Scientist: Our target is a carboxymuconolactone decarboxylase family protein from Hyphomicrobiales: MDLERFDKGMDTRKSVLSTEHVENTFRNVNDFTRPLQDMITEICWGQAWADPALDRPRRSILTLGILATLGRFAEFETHLRAGVRNGLTKAELQAMLTHIAVYCGMPIAVECARSMQKVLDAEPM

The starting antibody Fv, numbered sequentially along its heavy chain (HC) and light chain (LC), is: VH: QVQLQESGPGLVKPSETLSLTCSVSGASVSKNKWIWIRQPAGKGLEWIGRFLDSGYTDYNPSLRSRVTMSVDTSKNQFSLKLTSVTAADTAVYYCARMGRKKKKYLIIDYWGQGTLVTVSS VL: DIQMTQSPATLSASVGDRVSITCRASQSISNRLAWYQQKPGKAPKLLIYKASTLQSGVPSRFSGSGSGSEFTLTISSLQPDDFAIYYCQQLKYYLLTFGQGTKVEIK

Here is the predicted structure of the unmutated complex.
Amino acid sequence: MDLERFDKGMDTRKSVLSTEHVENTFRNVNDFTRPLQDMITEICWGQAWADPALDRPRRSILTLGILATLGRFAEFETHLRAGVRNGLTKAELQAMLTHIAVYCGMPIAVECARSMQKVLDAEPM
Amino acid sequence: QVQLQESGPGLVKPSETLSLTCSVSGASVSKNKWIWIRQPAGKGLEWIGRFLDSGYTDYNPSLRSRVTMSVDTSKNQFSLKLTSVTAADTAVYYCARMGRKKKKYLIIDYWGQGTLVTVSS
Amino acid sequence: DIQMTQSPATLSASVGDRVSITCRASQSISNRLAWYQQKPGKAPKLLIYKASTLQSGVPSRFSGSGSGSEFTLTISSLQPDDFAIYYCQQLKYYLLTFGQGTKVEIK
Repeated sequence: MDLERFDKGMDTRKSVLSTEHVENTFRNVNDFTRPLQDMITEICWGQAWADPALDRPRRSILTLGILATLGRFAEFETHLRAGVRNGLTKAELQAMLTHIAVYCGMPIAVECARSMQKVLDAEPM
Repeated sequence: QVQLQESGPGLVKPSETLSLTCSVSGASVSKNKWIWIRQPAGKGLEWIGRFLDSGYTDYNPSLRSRVTMSVDTSKNQFSLKLTSVTAADTAVYYCARMGRKKKKYLIIDYWGQGTLVTVSS
Repeated sequence: DIQMTQSPATLSASVGDRVSITCRASQSISNRLAWYQQKPGKAPKLLIYKASTLQSGVPSRFSGSGSGSEFTLTISSLQPDDFAIYYCQQLKYYLLTFGQGTKVEIK
């Protein structure tokens, strides 16, 4: 485990998802899940998300598109809340729904729209 | 200026729990990264564990089953517990801060004075 | 785990001597190597980080070199205050590991 990448990953993870979210994650870590969580922190957050070549709103849009394609709507909602907090606009969310519909199909786009409505109702823009 | 001070019993009986506290001044315990290091007499330095500002703890595998670290934000302190001690755990114990240079390079920038803990009947 | 091996274990020298201590990592740590000085009854004091960068307040007679897996601490002109034990430490990878130490003593 690269210490600097892990440390940067922890800071990035907290900044994107929130300190509370990260604290809850590590409260539930055990010996079985720890290697996976260490890899997520170091690589996902310390390498991918920490790279300034793609700023956070653009990286959130990319991540949301991937999660929609995989049908991972719980993770989609988590990253949607993070994306809105980090600068995604309502117009961008609407444009993203259209893009998902064109490339992934209408049923997935409807599920994404339902998740977006839920998050927007809870967190006005 | 960050200052660290270890405190706790200097003598601990075999099979009991070693408990140490590090009092921190000049920095917030909740916003920094902390480590414990020990040094047996006439021997080198051994890292015990670290506590990150995210609540993440990470321990030396050789001690993991016996070590717990914790933070008390109200007293601005962090603590070490080492269970089931033996004479091999006799050492000077240091608390320290893991800091950064240029927002990137990890260092150990502040050390406590050290406290001797002797494990003896 | 990354093992840090220092040599020599003990170094006898006179005031004014140029001395060098080597530190070898069991695998590459890039330049994430720190050097510490420890005097009897005292905590270690950071001398050098990033293999060659002098910590603030450290005399310029101290210098560090190397990268990858081999590193050197050099004292260009040994002073009476420099008789101590010196440790290297890698900060690239978990688990934090230190060298065994090198004692620099008066000849």

How does it sit?

Colleague: All structures and binding effects here are computed, not measured. The HC's second binding loop lies against target Phe6, Met10, Lys14, Phe26, Arg34 and Asp38. Its third loop and the LC meet the target's first residues, Met1 to Glu4.

Scientist: Consider HC tyrosine 56 to leucine, tyrosine 105 to glutamate and leucine 106 to arginine. Tyr56 packs against target Phe6, Met10, Phe26 and Arg34, and hydrogen-bonds to Arg34 and Asp38. Tyr105 grazes target Glu4; Leu106 contacts Leu3 and Glu4. What happens to binding?

Colleague: Predicted binding falls sharply, with no reliable pose. Leucine cannot make tyrosine's hydrogen bonds, though any of the three could be responsible.

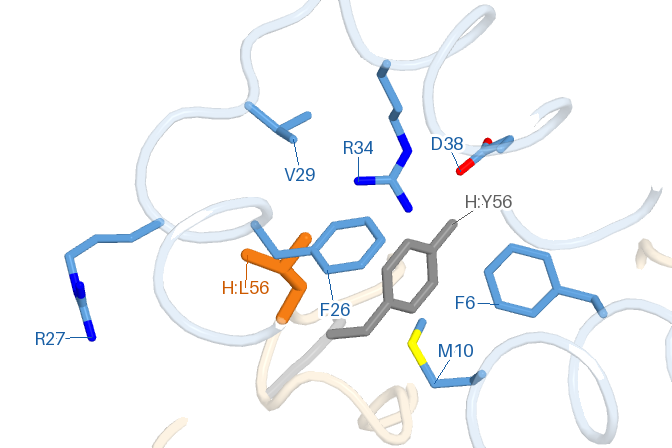
HC tyrosine 56 to leucine, overlaid on the starting pose near target Phe6, Phe26 and Asp38, with old side chain gray, new orange and target blue. In every panel, a dashed line is a polar contact in that particular model; the text counts only contacts that most of the models share.

Scientist: Does affinity rise or fall with HC leucine 52 and tyrosine 56 to alanine, plus LC tyrosine 93 to glutamine? Leu52 touches target Phe6, and Tyr93 touches Asp2.

Colleague: Predicted affinity falls, and the pose is uncertain. Two alanines probably leave target Phe6 poorly covered.

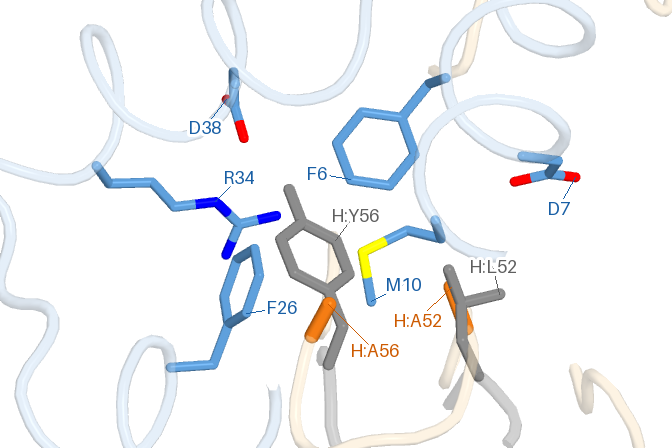
HC leucine 52 and tyrosine 56 to alanine, near target Phe6, Met10 and Phe26.

Scientist: Are HC tyrosine 56 to tryptophan, threonine 57 to proline and LC tyrosine 94 to leucine an improvement? Thr57's backbone hydrogen-bonds to target Arg34; Tyr94 packs against Met1 and bonds to its backbone.

Colleague: No, a large predicted step backward, without a dependable pose. Tryptophan lacks the hydroxyl, and proline may distort the loop.

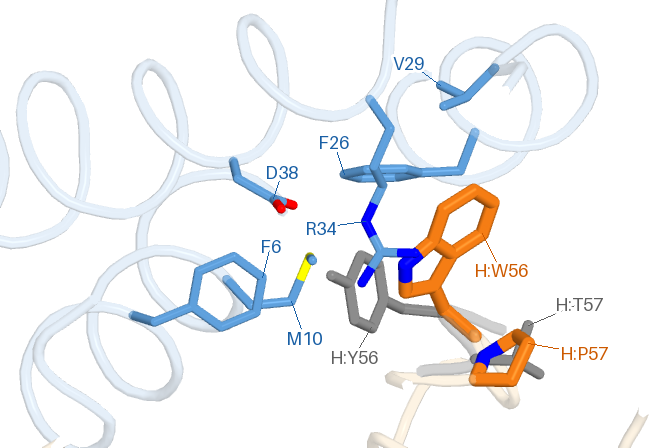
HC tyrosine 56 to tryptophan and threonine 57 to proline, near target Phe26, Arg34 and Asp38.

Scientist: Consider HC glycine 55 to phenylalanine, threonine 57 to alanine and LC tyrosine 94 to serine. Gly55 has no stable contact. How does binding respond?

Colleague: Predicted binding rises, making this the working design. Phe55 packs against target Met10, Lys14, Val22, Glu23 and Phe26, while HC Ser54 loses its packing. Ala57 and Ser94 keep their backbone bonds, which need no particular side chain. The ring covering a largely nonpolar patch is the likeliest cause, though it isn't tested alone.

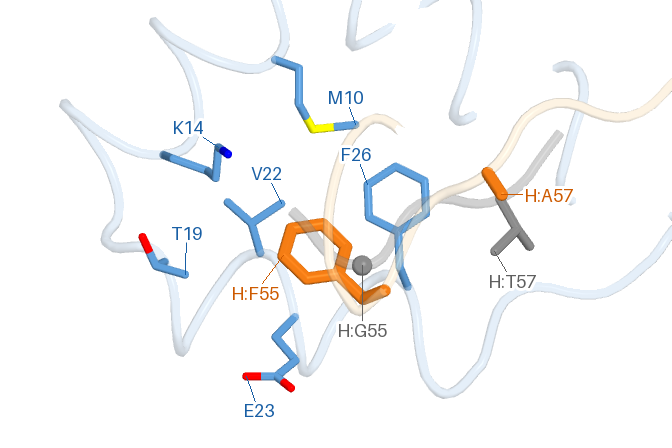
HC glycine 55 to phenylalanine and threonine 57 to alanine, near target Met10, Val22 and Phe26.

Scientist: Tell me how affinity changes with HC phenylalanine 55 to tryptophan, leucine 106 to glutamine and LC lysine 92 to phenylalanine. Lys92 salt-bridges target Asp2 and bonds to Leu3's backbone.

Colleague: Much predicted affinity is lost, and no pose is trustworthy. Tryptophan may be too bulky, and phenylalanine cannot pair with target Asp2's charge.

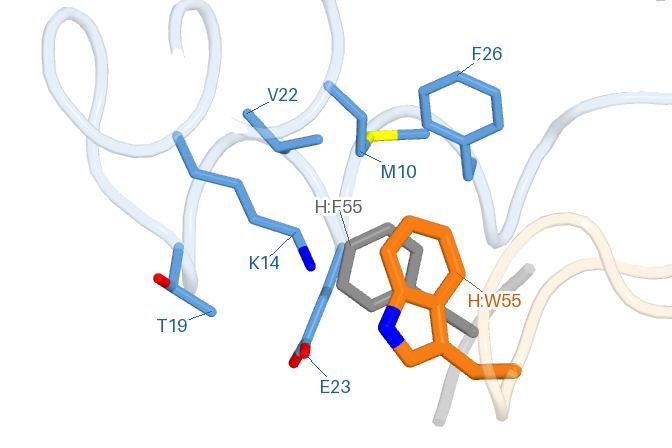
HC phenylalanine 55 to tryptophan, near target Met10, Val22 and Phe26.

Scientist: Do HC phenylalanine 55 to leucine, LC leucine 91 to glycine and LC serine 94 to tyrosine improve things? Leu91 only brushes target Leu3.

Colleague: No, they are predicted to be far worse, with the pose unresolved. Tyr94 merely restores the original, so I suspect the lost ring or a loop loosened by glycine.

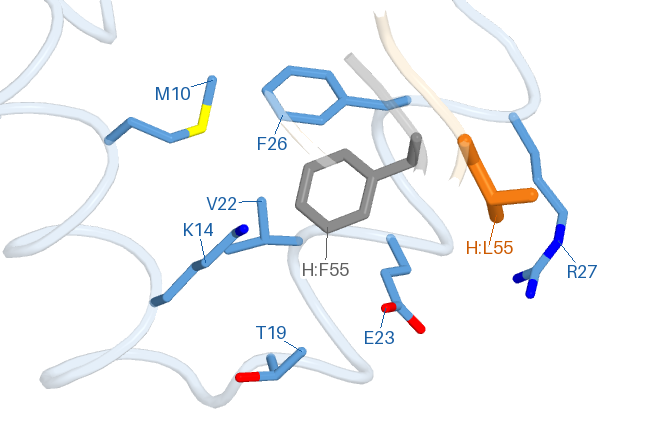
HC phenylalanine 55 to leucine, near target Met10, Val22 and Phe26.

Scientist: Consider HC leucine 52 to lysine, tyrosine 56 to threonine and LC leucine 91 to methionine. Leu52 currently touches target Phe6 and Asp7. Does binding hold?

Colleague: Predicted binding drops steeply. Lys52 salt-bridges target Asp38 but approaches positively charged Arg34. Thr56 keeps only Phe26, and HC Phe55 loses three contacts. The new salt bridge apparently cannot offset the lost packing and hydrogen bonds.

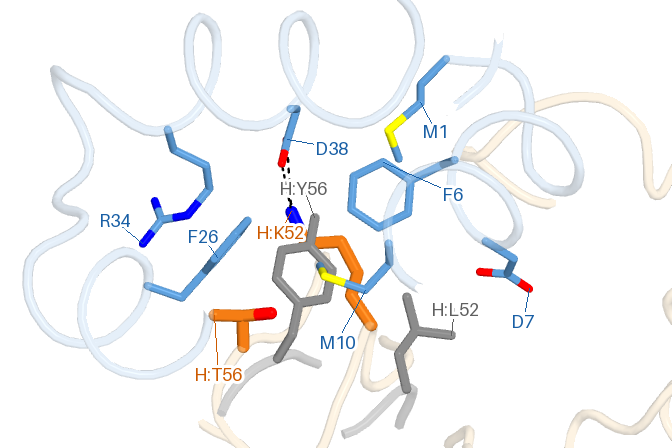
HC leucine 52 to lysine and tyrosine 56 to threonine, near target Phe6, Arg34 and Asp38.

Scientist: Is affinity gained or lost with HC lysine 31 to aspartate, leucine 106 to tyrosine and isoleucine 108 to phenylalanine? Only Leu106 holds the target, at Leu3 and Glu4.

Colleague: It is gained in the prediction, and this becomes the working design. Tyr106 keeps both contacts, reaches target Asp7 and hydrogen-bonds to it. A hydroxyl suits that carboxylate, which plausibly explains the gain, although Asp31 and Phe108 could help without touching the target.

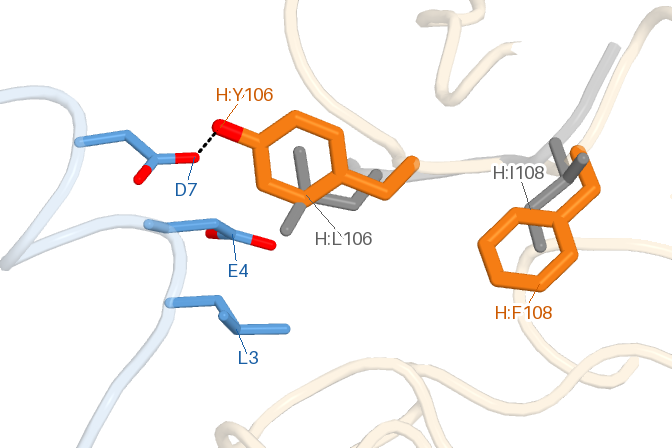
HC leucine 106 to tyrosine and isoleucine 108 to phenylalanine, with target Leu3, Glu4 and Asp7.

Scientist: Would HC arginine 50 to lysine, serine 54 to asparagine and tyrosine 56 to aspartate be an improvement? Arg50 salt-bridges target Asp7; Ser54 skims Glu23.

Colleague: No, a major predicted setback, with no convincing pose. Aspartate probably suits neither the nonpolar surface nor the target's negative Asp38.

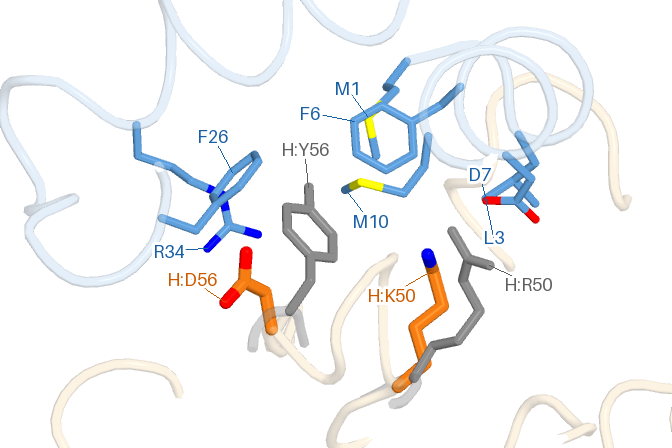
HC arginine 50 to lysine and tyrosine 56 to aspartate, overlaid on the working design's pose near target Phe6, Asp7 and Arg34.

Scientist: Consider HC leucine 52 to glutamate, with LC arginine 32 to tyrosine and leucine 91 to asparagine. Leu52 now contacts target Phe6 and Met10; Arg32 salt-bridges Glu4. Does this raise or lower binding?

Colleague: It lowers predicted binding. Glu52 sits near target Asp7, likely repelling it, and Asp7 switches partners from HC Arg50 to Lys33. Tyr32 offers target Glu4 only a hydrogen bond.

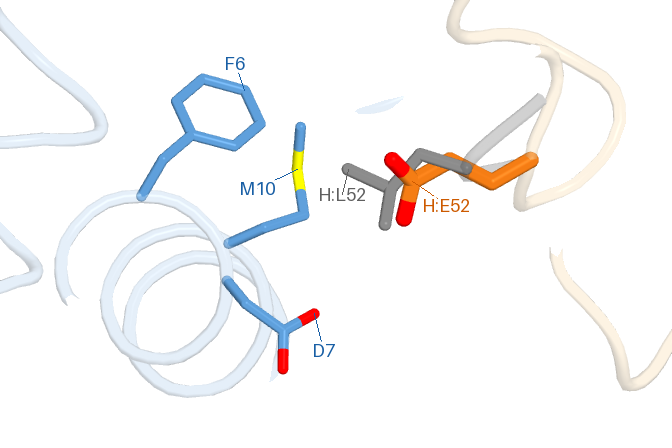
HC leucine 52 to glutamate, near target Phe6, Asp7 and Met10.

Scientist: Tell me how affinity fares with HC leucine 52 to isoleucine, aspartate 53 to glycine and LC leucine 96 to valine. Asp53 salt-bridges target Lys14; Leu96 rests against Leu3.

Colleague: Predicted affinity declines. Gly53 gives up the salt bridge, while Ile52 and Val96 make only glancing contact. These losses probably add up.

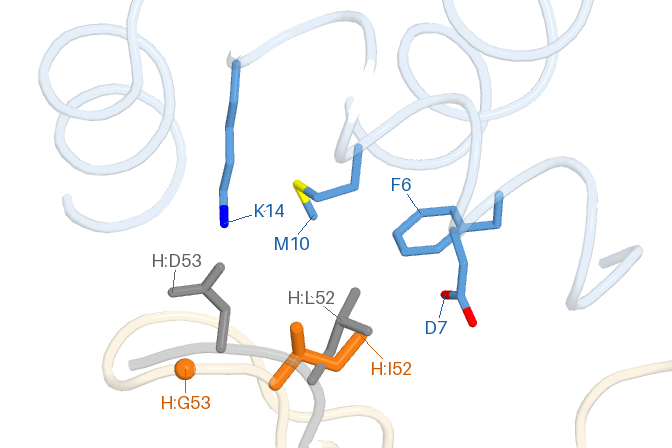
HC leucine 52 to isoleucine and aspartate 53 to glycine, near target Phe6 and Lys14.

Scientist: Do HC arginine 50 to leucine, tyrosine 56 to histidine and alanine 57 to glutamine beat the working design? Those positions bond to target Asp7, Arg34 and Asp38.

Colleague: No, the prediction is far worse. His56 still packs against target Phe6 and Phe26, but all three positions lose their polar bonds. A ring alone seems insufficient.

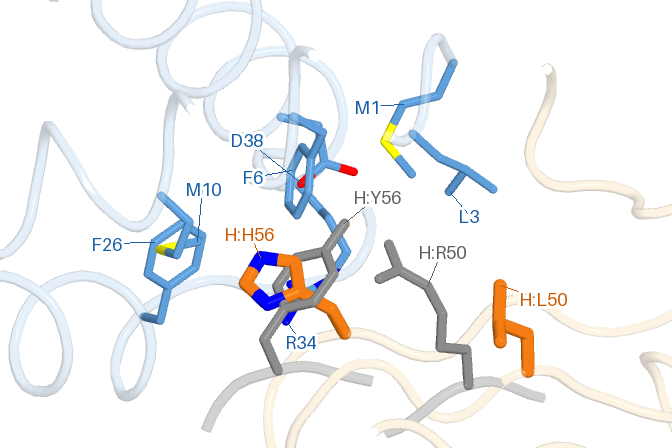
HC arginine 50 to leucine and tyrosine 56 to histidine, near target Phe6, Phe26 and Arg34.

Scientist: Consider HC serine 54 to glycine, phenylalanine 55 to threonine and tyrosine 106 to phenylalanine. Phe55 covers the patch around target Val22, and Tyr106 bonds to Asp7. What does binding do?

Colleague: Predicted binding weakens. Gly54 and Thr55 make no lasting contact, and Phe106 keeps the packing without the hydrogen bond. Losing either ring or hydroxyl could explain it.

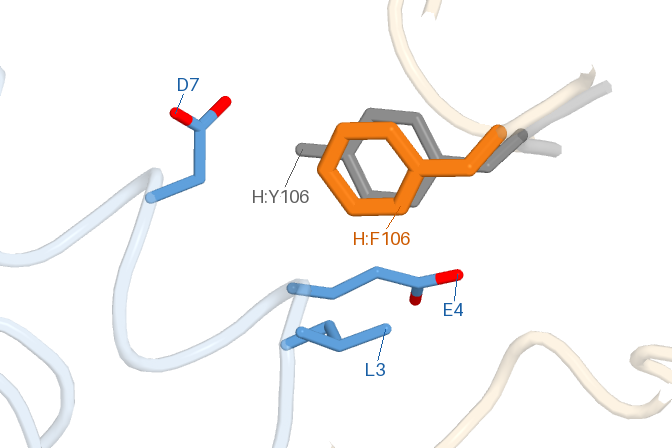
HC tyrosine 106 to phenylalanine, near target Leu3, Glu4 and Asp7.

Scientist: Do we gain or lose affinity with HC asparagine 32 to aspartate, tyrosine 106 to leucine and isoleucine 107 to arginine? Of these, only Tyr106 contacts the target.

Colleague: We lose predicted affinity. Leu106 holds only target Leu3, and HC Lys101 comes near the like-charged target Lys14. This again suggests tyrosine suits position 106, though the new charges may contribute.

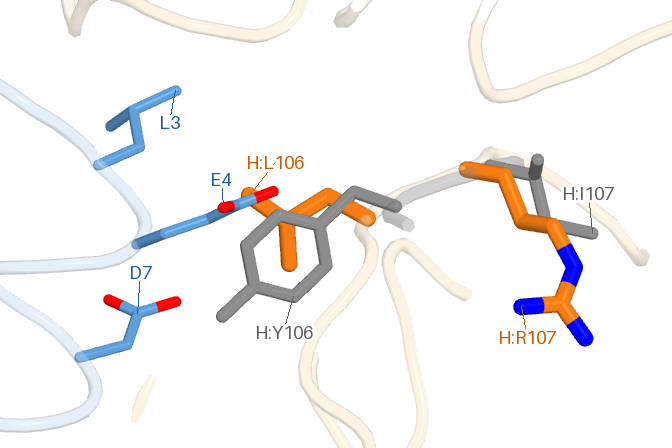
HC tyrosine 106 to leucine and isoleucine 107 to arginine, with target Leu3, Glu4 and Asp7.

Scientist: Are HC leucine 52 to threonine, lysine 101 to leucine and LC tyrosine 93 to histidine an improvement? Leu52 touches target Phe6 and Met10, Tyr93 touches Asp2, and Lys101 has no stable contact.

Colleague: Yes, a predicted improvement, so the mutations stay. Thr52 and Leu101 have no stable contacts, and His93 just grazes target Met1 to Leu3. Elsewhere, HC Arg50 gains target Leu3 and HC Asp58 regains a salt bridge to Arg34. The mutated residues' own contacts don't explain the gain.

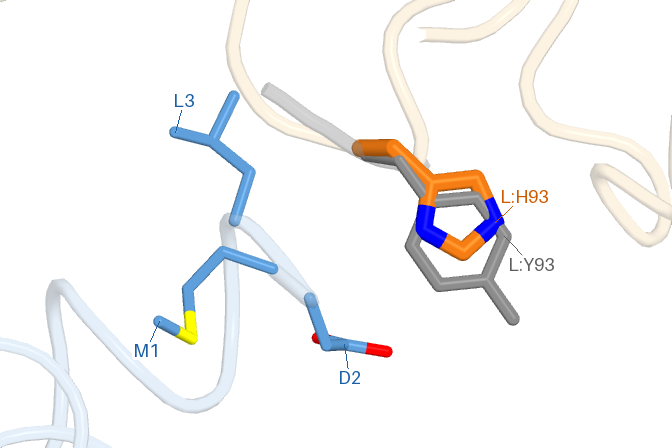
LC tyrosine 93 to histidine, near target Met1, Asp2 and Leu3.

Scientist: Which design is best overall?

Colleague: That one, which carries all three retained sets of mutations and is predicted to be far better than the start, with a confident interface: VH: QVQLQESGPGLVKPSETLSLTCSVSGASVSDNKWIWIRQPAGKGLEWIGRFTDSFYADYNPSLRSRVTMSVDTSKNQFSLKLTSVTAADTAVYYCARMGRLKKKYYIFDYWGQGTLVTVSS VL: DIQMTQSPATLSASVGDRVSITCRASQSISNRLAWYQQKPGKAPKLLIYKASTLQSGVPSRFSGSGSGSEFTLTISSLQPDDFAIYYCQQLKHSLLTFGQGTKVEIK

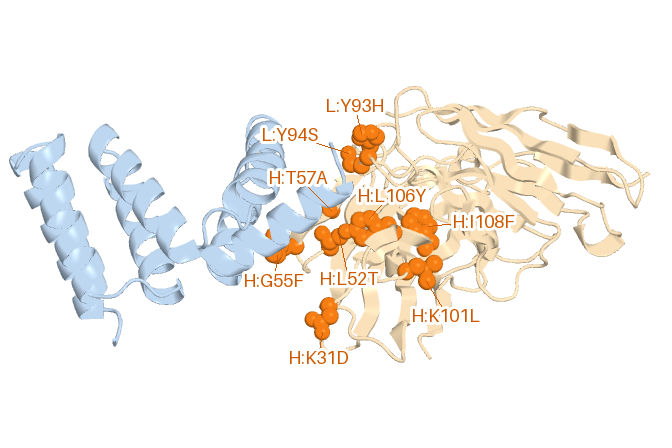
The final complex, with target pale blue, binder pale orange and mutated side chains as orange spheres.

Scientist: So what does this target want?

Colleague: The predictions favor three HC aromatics: Phe55 against target Met10, Val22 and Phe26; Tyr56 packing on Phe6 and Phe26 while bonding to Arg34 and Asp38; and Tyr106 covering Leu3 and bonding to Asp7. Around them, complementary charges pair up: HC Arg50, Asp53 and Asp58 with target Asp7, Lys14 and Arg34, and LC Arg32 and Lys92 with target Glu4 and Asp2. HC 57 and LC 94 bond through their backbones and tolerate small side chains.

The predictions argue against replacing those aromatics, even with tryptophan, placing a charge at HC 52, or removing those salt bridges. Since mutations always come in threes, each preference remains an inference.